Student: The target is a putative phage metallopeptidase domain-containing protein from Archaea.

Target sequence: MPIKYEGAEDIMARLVDIATAINMVHVRFSGVYAFRSRGSGSRGTIARCHALSKIWQKALGIKAVYIIEVISERFDRMSREEQDKVLIHELMHIPKSFGGGFIHHNLVNERNVNKLYTLYKQNQKMKSI

Starting minibinder: MSLFGKSEAIIALAVAMAAGHDEYDKLRDAGKLKAAKELYEALDFSNTYSYRIDGKDISAEEQ

Backbone model:
Amino acid sequence: MPIKYEGAEDIMARLVDIATAINMVHVRFSGVYAFRSRGSGSRGTIARCHALSKIWQKALGIKAVYIIEVISERFDRMSREEQDKVLIHELMHIPKSFGGGFIHHNLVNERNVNKLYTLYKQNQKMKSI
Amino acid sequence: MSLFGKSEAIIALAVAMAAGHDEYDKLRDAGKLKAAKELYEALDFSNTYSYRIDGKDISAEEQ
Repeated sequence: MPIKYEGAEDIMARLVDIATAINMVHVRFSGVYAFRSRGSGSRGTIARCHALSKIWQKALGIKAVYIIEVISERFDRMSREEQDKVLIHELMHIPKSFGGGFIHHNLVNERNVNKLYTLYKQNQKMKSI
Repeated sequence: MSLFGKSEAIIALAVAMAAGHDEYDKLRDAGKLKAAKELYEALDFSNTYSYRIDGKDISAEEQ
């Protein structure tokens, strides 16, 4: 069964909102692409963070690119809070250098995601005041 | 080269990467670890972290 992919402007807008609220100033959104997939063969995957390989960066003459994919079958059924935490998790993989590498899972973990989620909600509340 | 041409190329590569890693994750989920490793070695794609419903975060390169 072929997987169907769509550009996800709603996910991009959420990523920008989150990154802004938690002051992730290193994320260059001209180098970020957001996708939804439908028809995944994986039973347990919610989302993926991809980094475009260096050979393609050279071939296209571009800087580093990160791609955030959400798997609709699992992501869309989550609460808004859970979805926000998934998106924070994916953003946390992007290092301050924005160089095509990853911050590894020992630092991208539930405790640190929850800290950033709390900050996100606090800063949304202050923005409303 | 116009910016819109590069964007189309990036989108095509992103879809190819996502589809390849979905097959990798499918094979891993089925316990077909040797087949998953063979697929990974045949694909010269970028690094990917797959975030799972059980809270685990998996990189193909770390397998």

Tutor: All structures and effects described here come from a prediction model, and real binding may differ.

Student: In the binder's first helix, I10 rests against target Y33, I62 and V65. What does I10->F do?

Tutor: It is predicted to be tolerated, with no advantage, so the starting sequence remains the working design. The ring reaches target V65 and I67 but leaves Y33 and I62. This hydrophobic patch seems to accept a larger side chain by exchanging contacts.

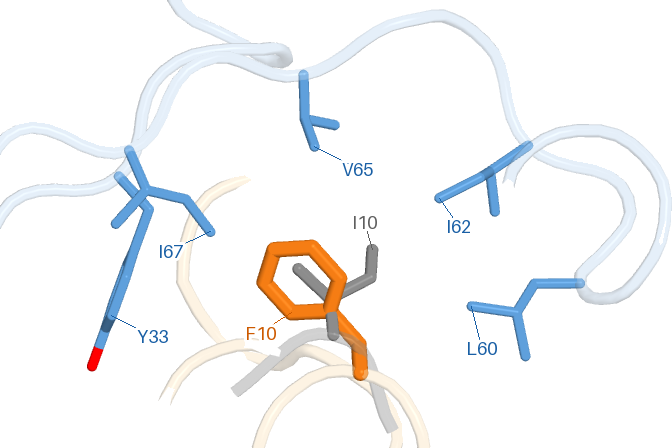
I10->F beside target Y33, I62, V65 and I67, with the old side chain gray, the new one orange and target residues blue. Here and below, any dashes link polar atoms that lie close in one sampled model; the discussion ignores those that don't recur across predictions.

Student: What about I10->E + R52->E + I53->K? Besides I10's patch, this involves binder R52, which hydrogen-bonds to target T45, and I53, which pairs its backbone with target G44 and touches I46.

Tutor: The mutant is strongly disfavored by the calculation, which finds no reliable placement for it. Burying charge where isoleucines sat is a plausible cause, but the edits cannot be judged separately.

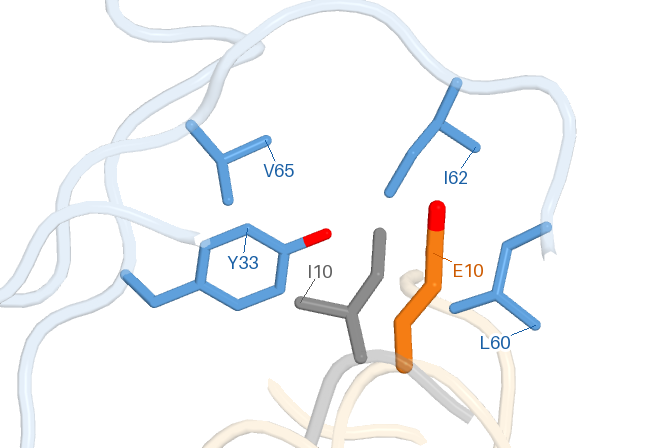
I10->E with target Y33, L60, I62 and V65.

Student: Binder A18, in the first helix, touches only target Y5. How does A18->M fare?

Tutor: It comes out ahead in the prediction and enters the working design. Methionine keeps Y5, adds a backbone hydrogen bond to it, and extends to target F35, H50 and E69. Its long, flexible side chain probably fills space that alanine leaves empty.

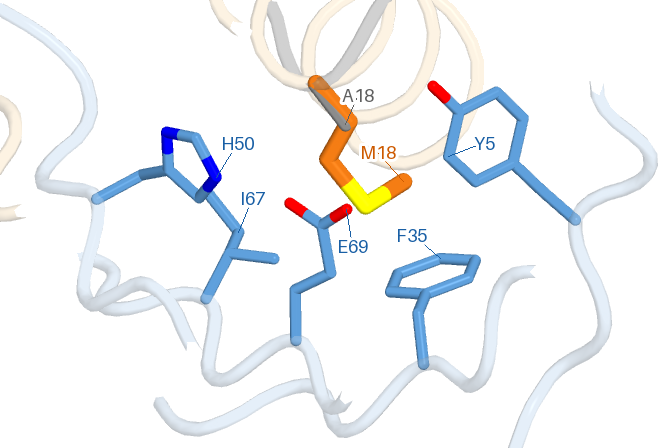
A18->M among target Y5, F35, H50, I67 and E69.

Student: And D44->P, at a binder loop residue with no steady target contact?

Tutor: That is a predicted gain, and it is carried forward. The backbone of P44 hydrogen-bonds to target S53, while binder N47 gains contact with target F102. Proline restricts the backbone, so it may hold the loop in a shape that suits the following strand.

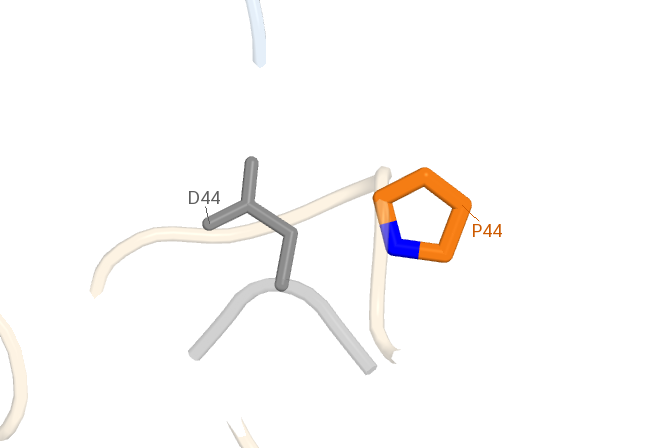
D44->P, with no target residue close enough to be drawn.

Student: Binder K26 lies against target G41, further along the first helix. What happens with K26->G?

Tutor: The prediction is essentially unchanged, and K26 stays. Glycine only grazes target G41 and S42, which suggests that the lysine's contact contributes little.

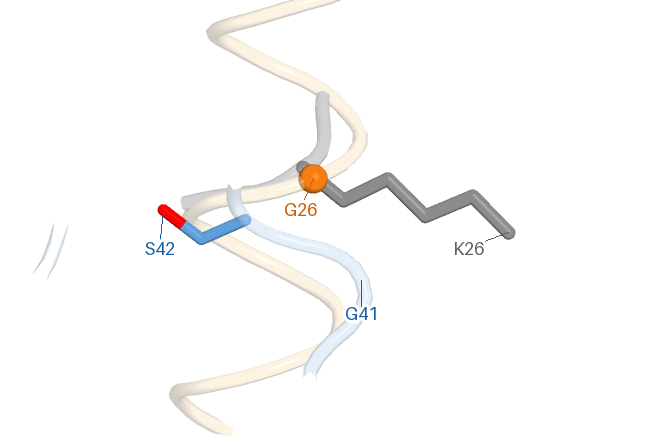
K26->G near target G41 and S42.

Student: On the binder's second strand, D57 hydrogen-bonds to target H89 and H93 and touches H105. What about D57->M?

Tutor: The mutant is far less likely to bind, by the model. Methionine still touches target H89 and H105, but the hydrogen bonds vanish, as does one from binder E62 to target H104. This histidine cluster apparently wants a good hydrogen-bond acceptor, such as a carboxylate.

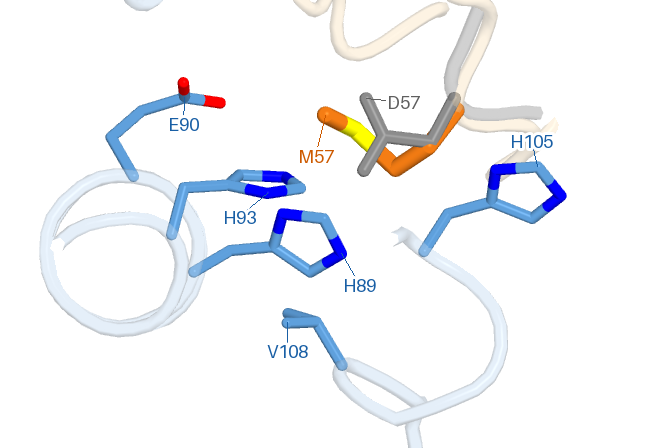
D57->M facing target H89, E90, H93, H105 and V108.

Student: Binder S59, on that same strand, has no lasting contact. How does S59->L do?

Tutor: It is predicted to be advantageous and joins the working design. Leucine reaches target F102, and binder Y49 gains contact with target H104, although binder E62 loses its bond there. Covering an aromatic ring with a hydrophobic side chain is the likely benefit.

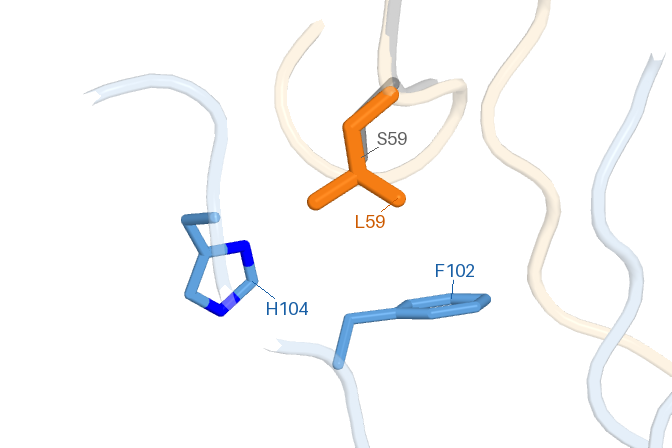
S59->L beside target F102 and H104.

Student: Binder loop residue I53 pairs with target G44 and now touches both I46 and R74. What does I53->T change?

Tutor: The calculation rates it about level, so I53 stays. Threonine keeps the backbone pairing and the same neighbors, presumably because it has a similar branched shape.

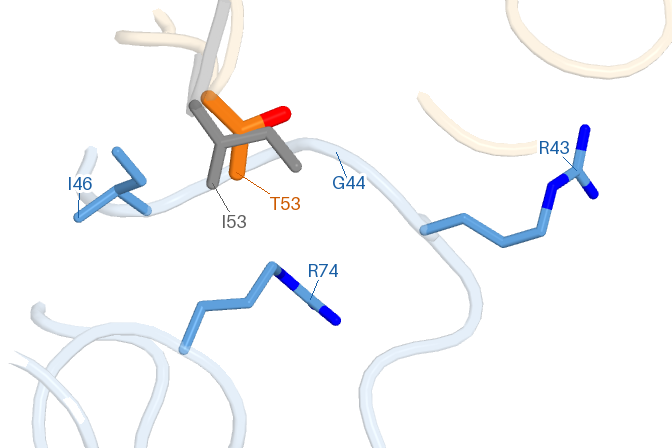
I53->T with target R43, G44, I46 and R74.

Student: In the binder's first strand, N47 pairs its backbone with target A51 and leans on F102. What about N47->S?

Tutor: It comes out behind in the prediction and is dropped. Serine retains both contacts, so the local picture does not explain the result. Further away, binder M18, D25 and D29 lose hydrogen bonds to the target, perhaps reflecting a small change in how the helix sits.

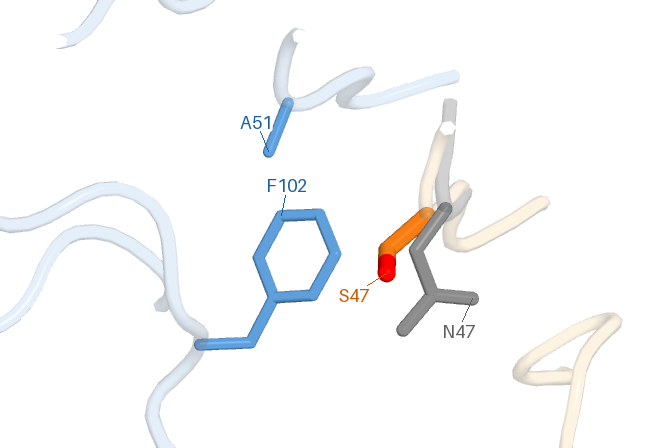
N47->S next to target A51 and F102.

Student: How about I11->D + V15->A + L59->M? Binder I11 touches target Y33 and F35, V15 touches target Y5, and L59 touches target F102.

Tutor: Together they give a predicted loss, and none is kept. A15 and M59 hold their partners, but D11 only brushes target Y5 and F35, and binder A19 loses hold of Y5. Less hydrophobic cover for these aromatic rings could be responsible, though no edit is isolated.

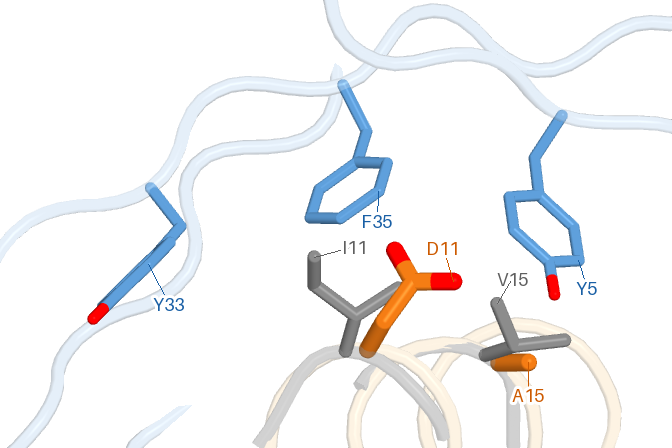
I11->D and V15->A near target Y5, Y33 and F35.

Student: Binder Y51 pairs its backbone with target I46 and A47, and its ring lies against I46, V86 and H89. What does Y51->F do?

Tutor: The edit is neutral in the prediction, and Y51 stays. Phenylalanine preserves all those contacts, so the hydroxyl looks dispensable.

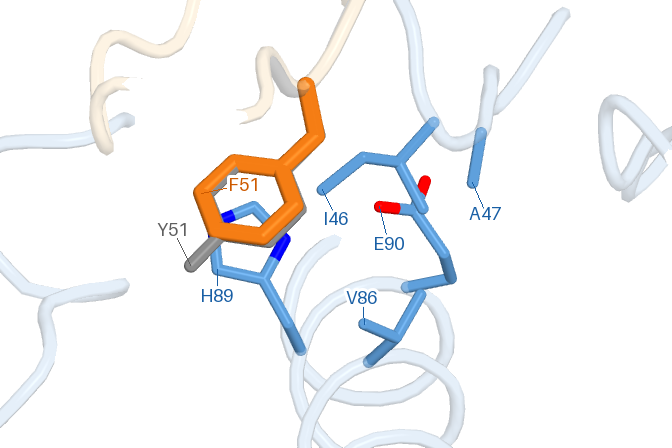
Y51->F with target I46, A47, V86, H89 and E90.

Student: In the first helix, binder A19 touches target Y5 and hydrogen-bonds to it through the backbone. And A19->P?

Tutor: That is predicted to be very damaging. Proline touches target I3 and Y5, but the hydrogen bond goes, and binder A9 and M17 lose contact with target L60 and I67, respectively. Lacking a backbone NH, proline probably distorts the helix.

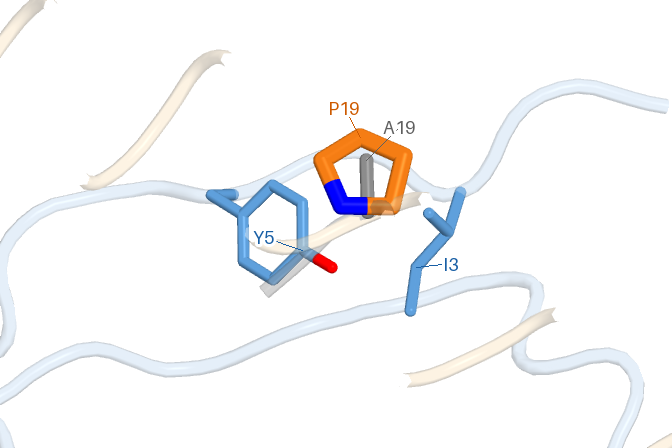
A19->P beside target I3 and Y5.

Student: Binder H21, on the same helix, sits against target H50. How does H21->Q fare?

Tutor: It is disfavored by the calculation, so the working design is unchanged. Glutamine touches target R48 as well as H50, but binder D25 and D29 lose hydrogen bonds to target T45 and S42. Those losses may outweigh the added contact.

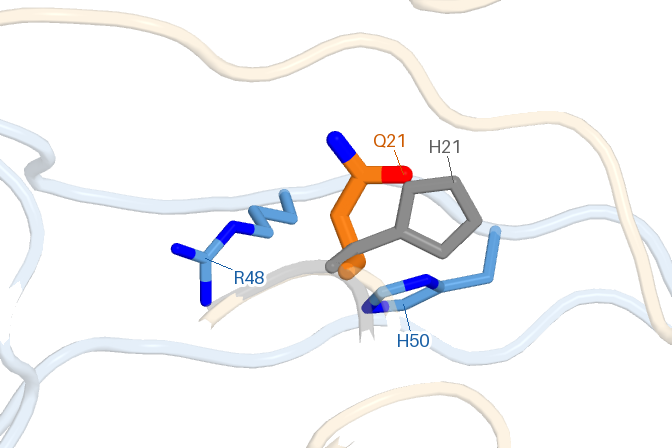
H21->Q with target R48 and H50.

Student: What about H21->Q + A42->T + F45->S? Binder H21 touches target H50, A42 in the second helix has no steady contact, and loop residue F45 pairs with target S53 and touches W56.

Tutor: This mutant is more likely to bind, by the model, and all three edits enter the working design. Q21 touches target R48 and H50, T42 makes no steady contact, and S45 only skims the surface. Binder P44 takes over the pairing with target S53 and the contact with W56, while binder M17 reaches target A51. Since H21->Q alone falls behind, the benefit seems to need one or both of the other edits, perhaps through a resettled loop.

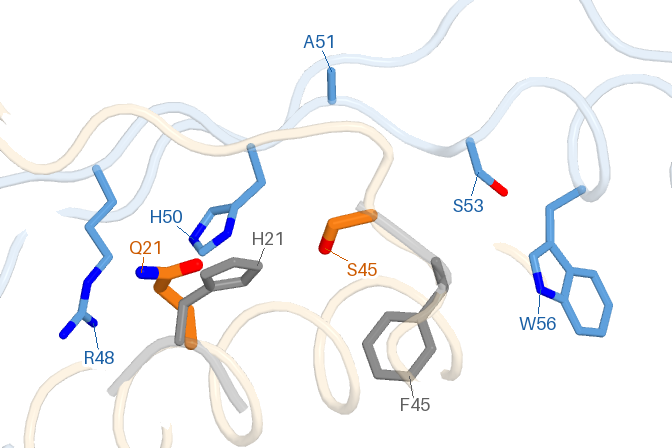
F45->S and H21->Q with target R48, H50, A51, S53 and W56.

Student: And D29->Q + S45->V + Y51->P? Binder D29 now just grazes target R43, S45 skims target A51 and S53, and Y51 pairs with target I46 and A47.

Tutor: The predicted loss is large, and the mutant is set aside. The binder shifts position. Q29 hydrogen-bonds to target S42 and R43 and V45 remains marginal, but P51 has no steady contact, and binder S46 loses its pairing with target A51. Proline interrupting the strand is the natural suspect, although the other edits may contribute.

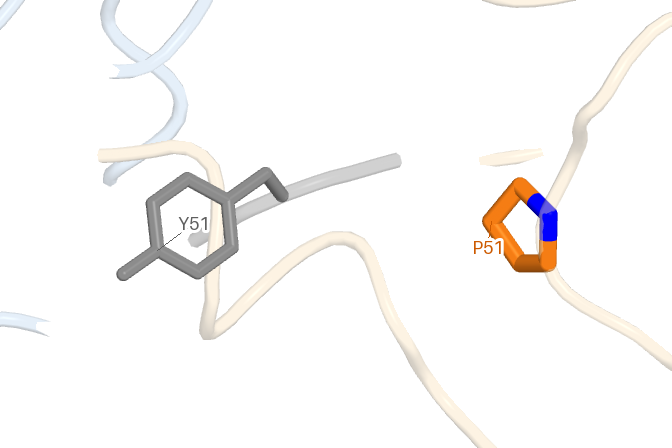
Y51->P, with the old binder laid onto the new pose and no target residue close enough to be drawn.

Student: Binder Q21 lies against target R48 and H50. What does Q21->W do?

Tutor: It comes out far behind in the prediction, so Q21 stays. Tryptophan keeps only target H50, while binder M17 and S50 lose contact with target A51 and R48, respectively. The indole may be too bulky for a space that accommodates histidine or glutamine.

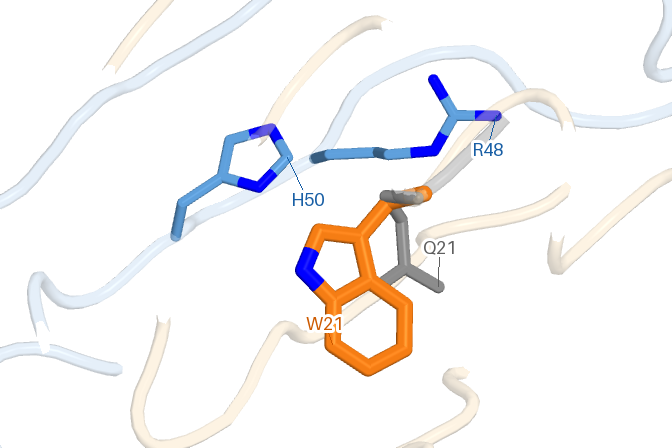
Q21->W beside target R48 and H50.

Student: How about Y51->L, where the binder's ring meets target I46, V86 and H89?

Tutor: Leucine is predicted to be tolerated, without displacing Y51. It gives up side-chain contact with target I46 but keeps V86, H89 and the backbone pairing. An aromatic ring appears unnecessary if the strand stays paired and the side chain is hydrophobic.

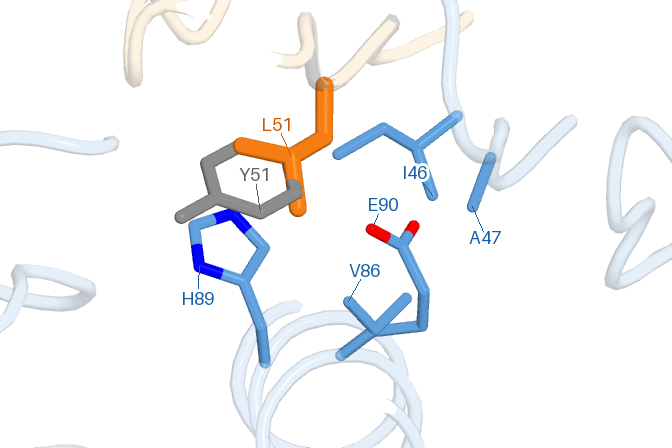
Y51->L with target I46, A47, V86, H89 and E90.

Student: Binder R52, in the first strand, now hydrogen-bonds to the backbone of target R43 and touches R43 and G44. What about R52->N?

Tutor: The model sees no real difference, and R52 stays. Asparagine keeps the hydrogen bond and the contact with target G44, so positive charge does not seem essential.

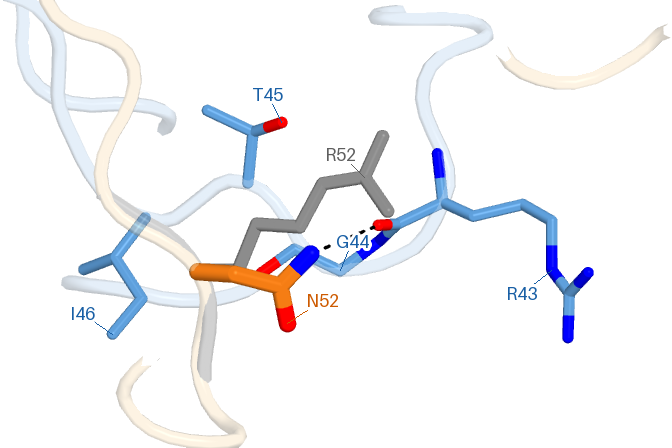
R52->N near target R43, G44, T45 and I46.

Student: What of S7->E + S46->D + N47->H? Binder S7, in the first helix, has no steady contact. Binder S46 and N47 both pair with target A51, and they touch target S53 and F102, respectively.

Tutor: The combination is disfavored by the calculation and is not kept. E7 hydrogen-bonds to target Y33, D46 trades serine's extra bond to the target A51 backbone for one to K54, and H47 keeps asparagine's contacts. Binder M17 loses target A51. Loosening around A51 may matter, but the contacts give no clear explanation.

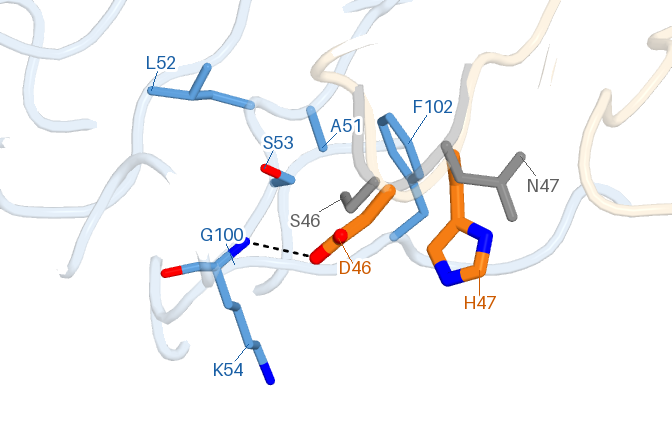
S46->D and N47->H with target A51, L52, S53, K54, G100 and F102.

Student: Which design is best overall?

Tutor: The one carrying A18->M + H21->Q + A42->T + D44->P + F45->S + S59->L. It comes out far ahead of the start in the prediction, with a confidently modelled interface.

Its sequence: MSLFGKSEAIIALAVAMMAGQDEYDKLRDAGKLKAAKELYETLPSSNTYSYRIDGKDILAEEQ

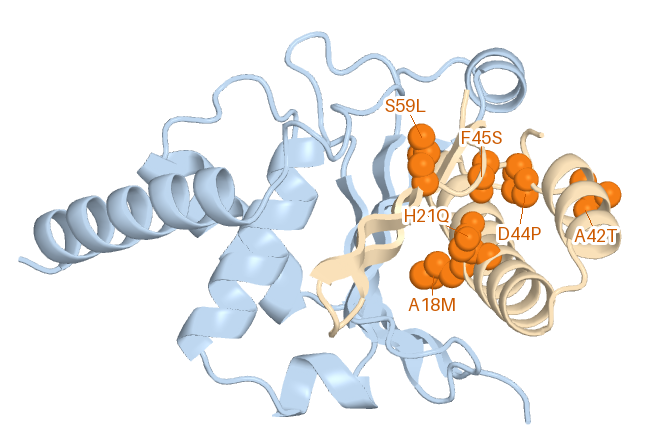
The whole final complex, with the target pale blue, the binder pale orange and side chains that differ from the start as orange spheres.

Student: So what does this target want from a binder?

Tutor: The predictions favor a helix and a strand working together. On the helix, hydrophobic binder residues I10, L13, A14, M17 and M18 cover the target surface around Y5, Y33, F35, L52, W56 and I67, with a long side chain preferred to alanine at 18. Binder D22 and D25 form salt bridges with target R48, and position 21 suits a moderately sized polar residue.

Binder strand residues 46 to 53 pair with the target backbone from G44 to A51. Proline is favored in the loop just before them, asparagine is the safest choice seen at 47, and tyrosine, phenylalanine or leucine serves at 51. Binder D57 supplies a carboxylate to target H89 and H93. Leucine is preferred to serine at binder 59, though its contact with target F102 is not steady in the final model.

The predictions argue against proline within the helix, tryptophan at 21 and methionine at 57. Less certainly, because those edits come in combinations, they also discourage proline in the paired strand and charged residues on the helix's hydrophobic face.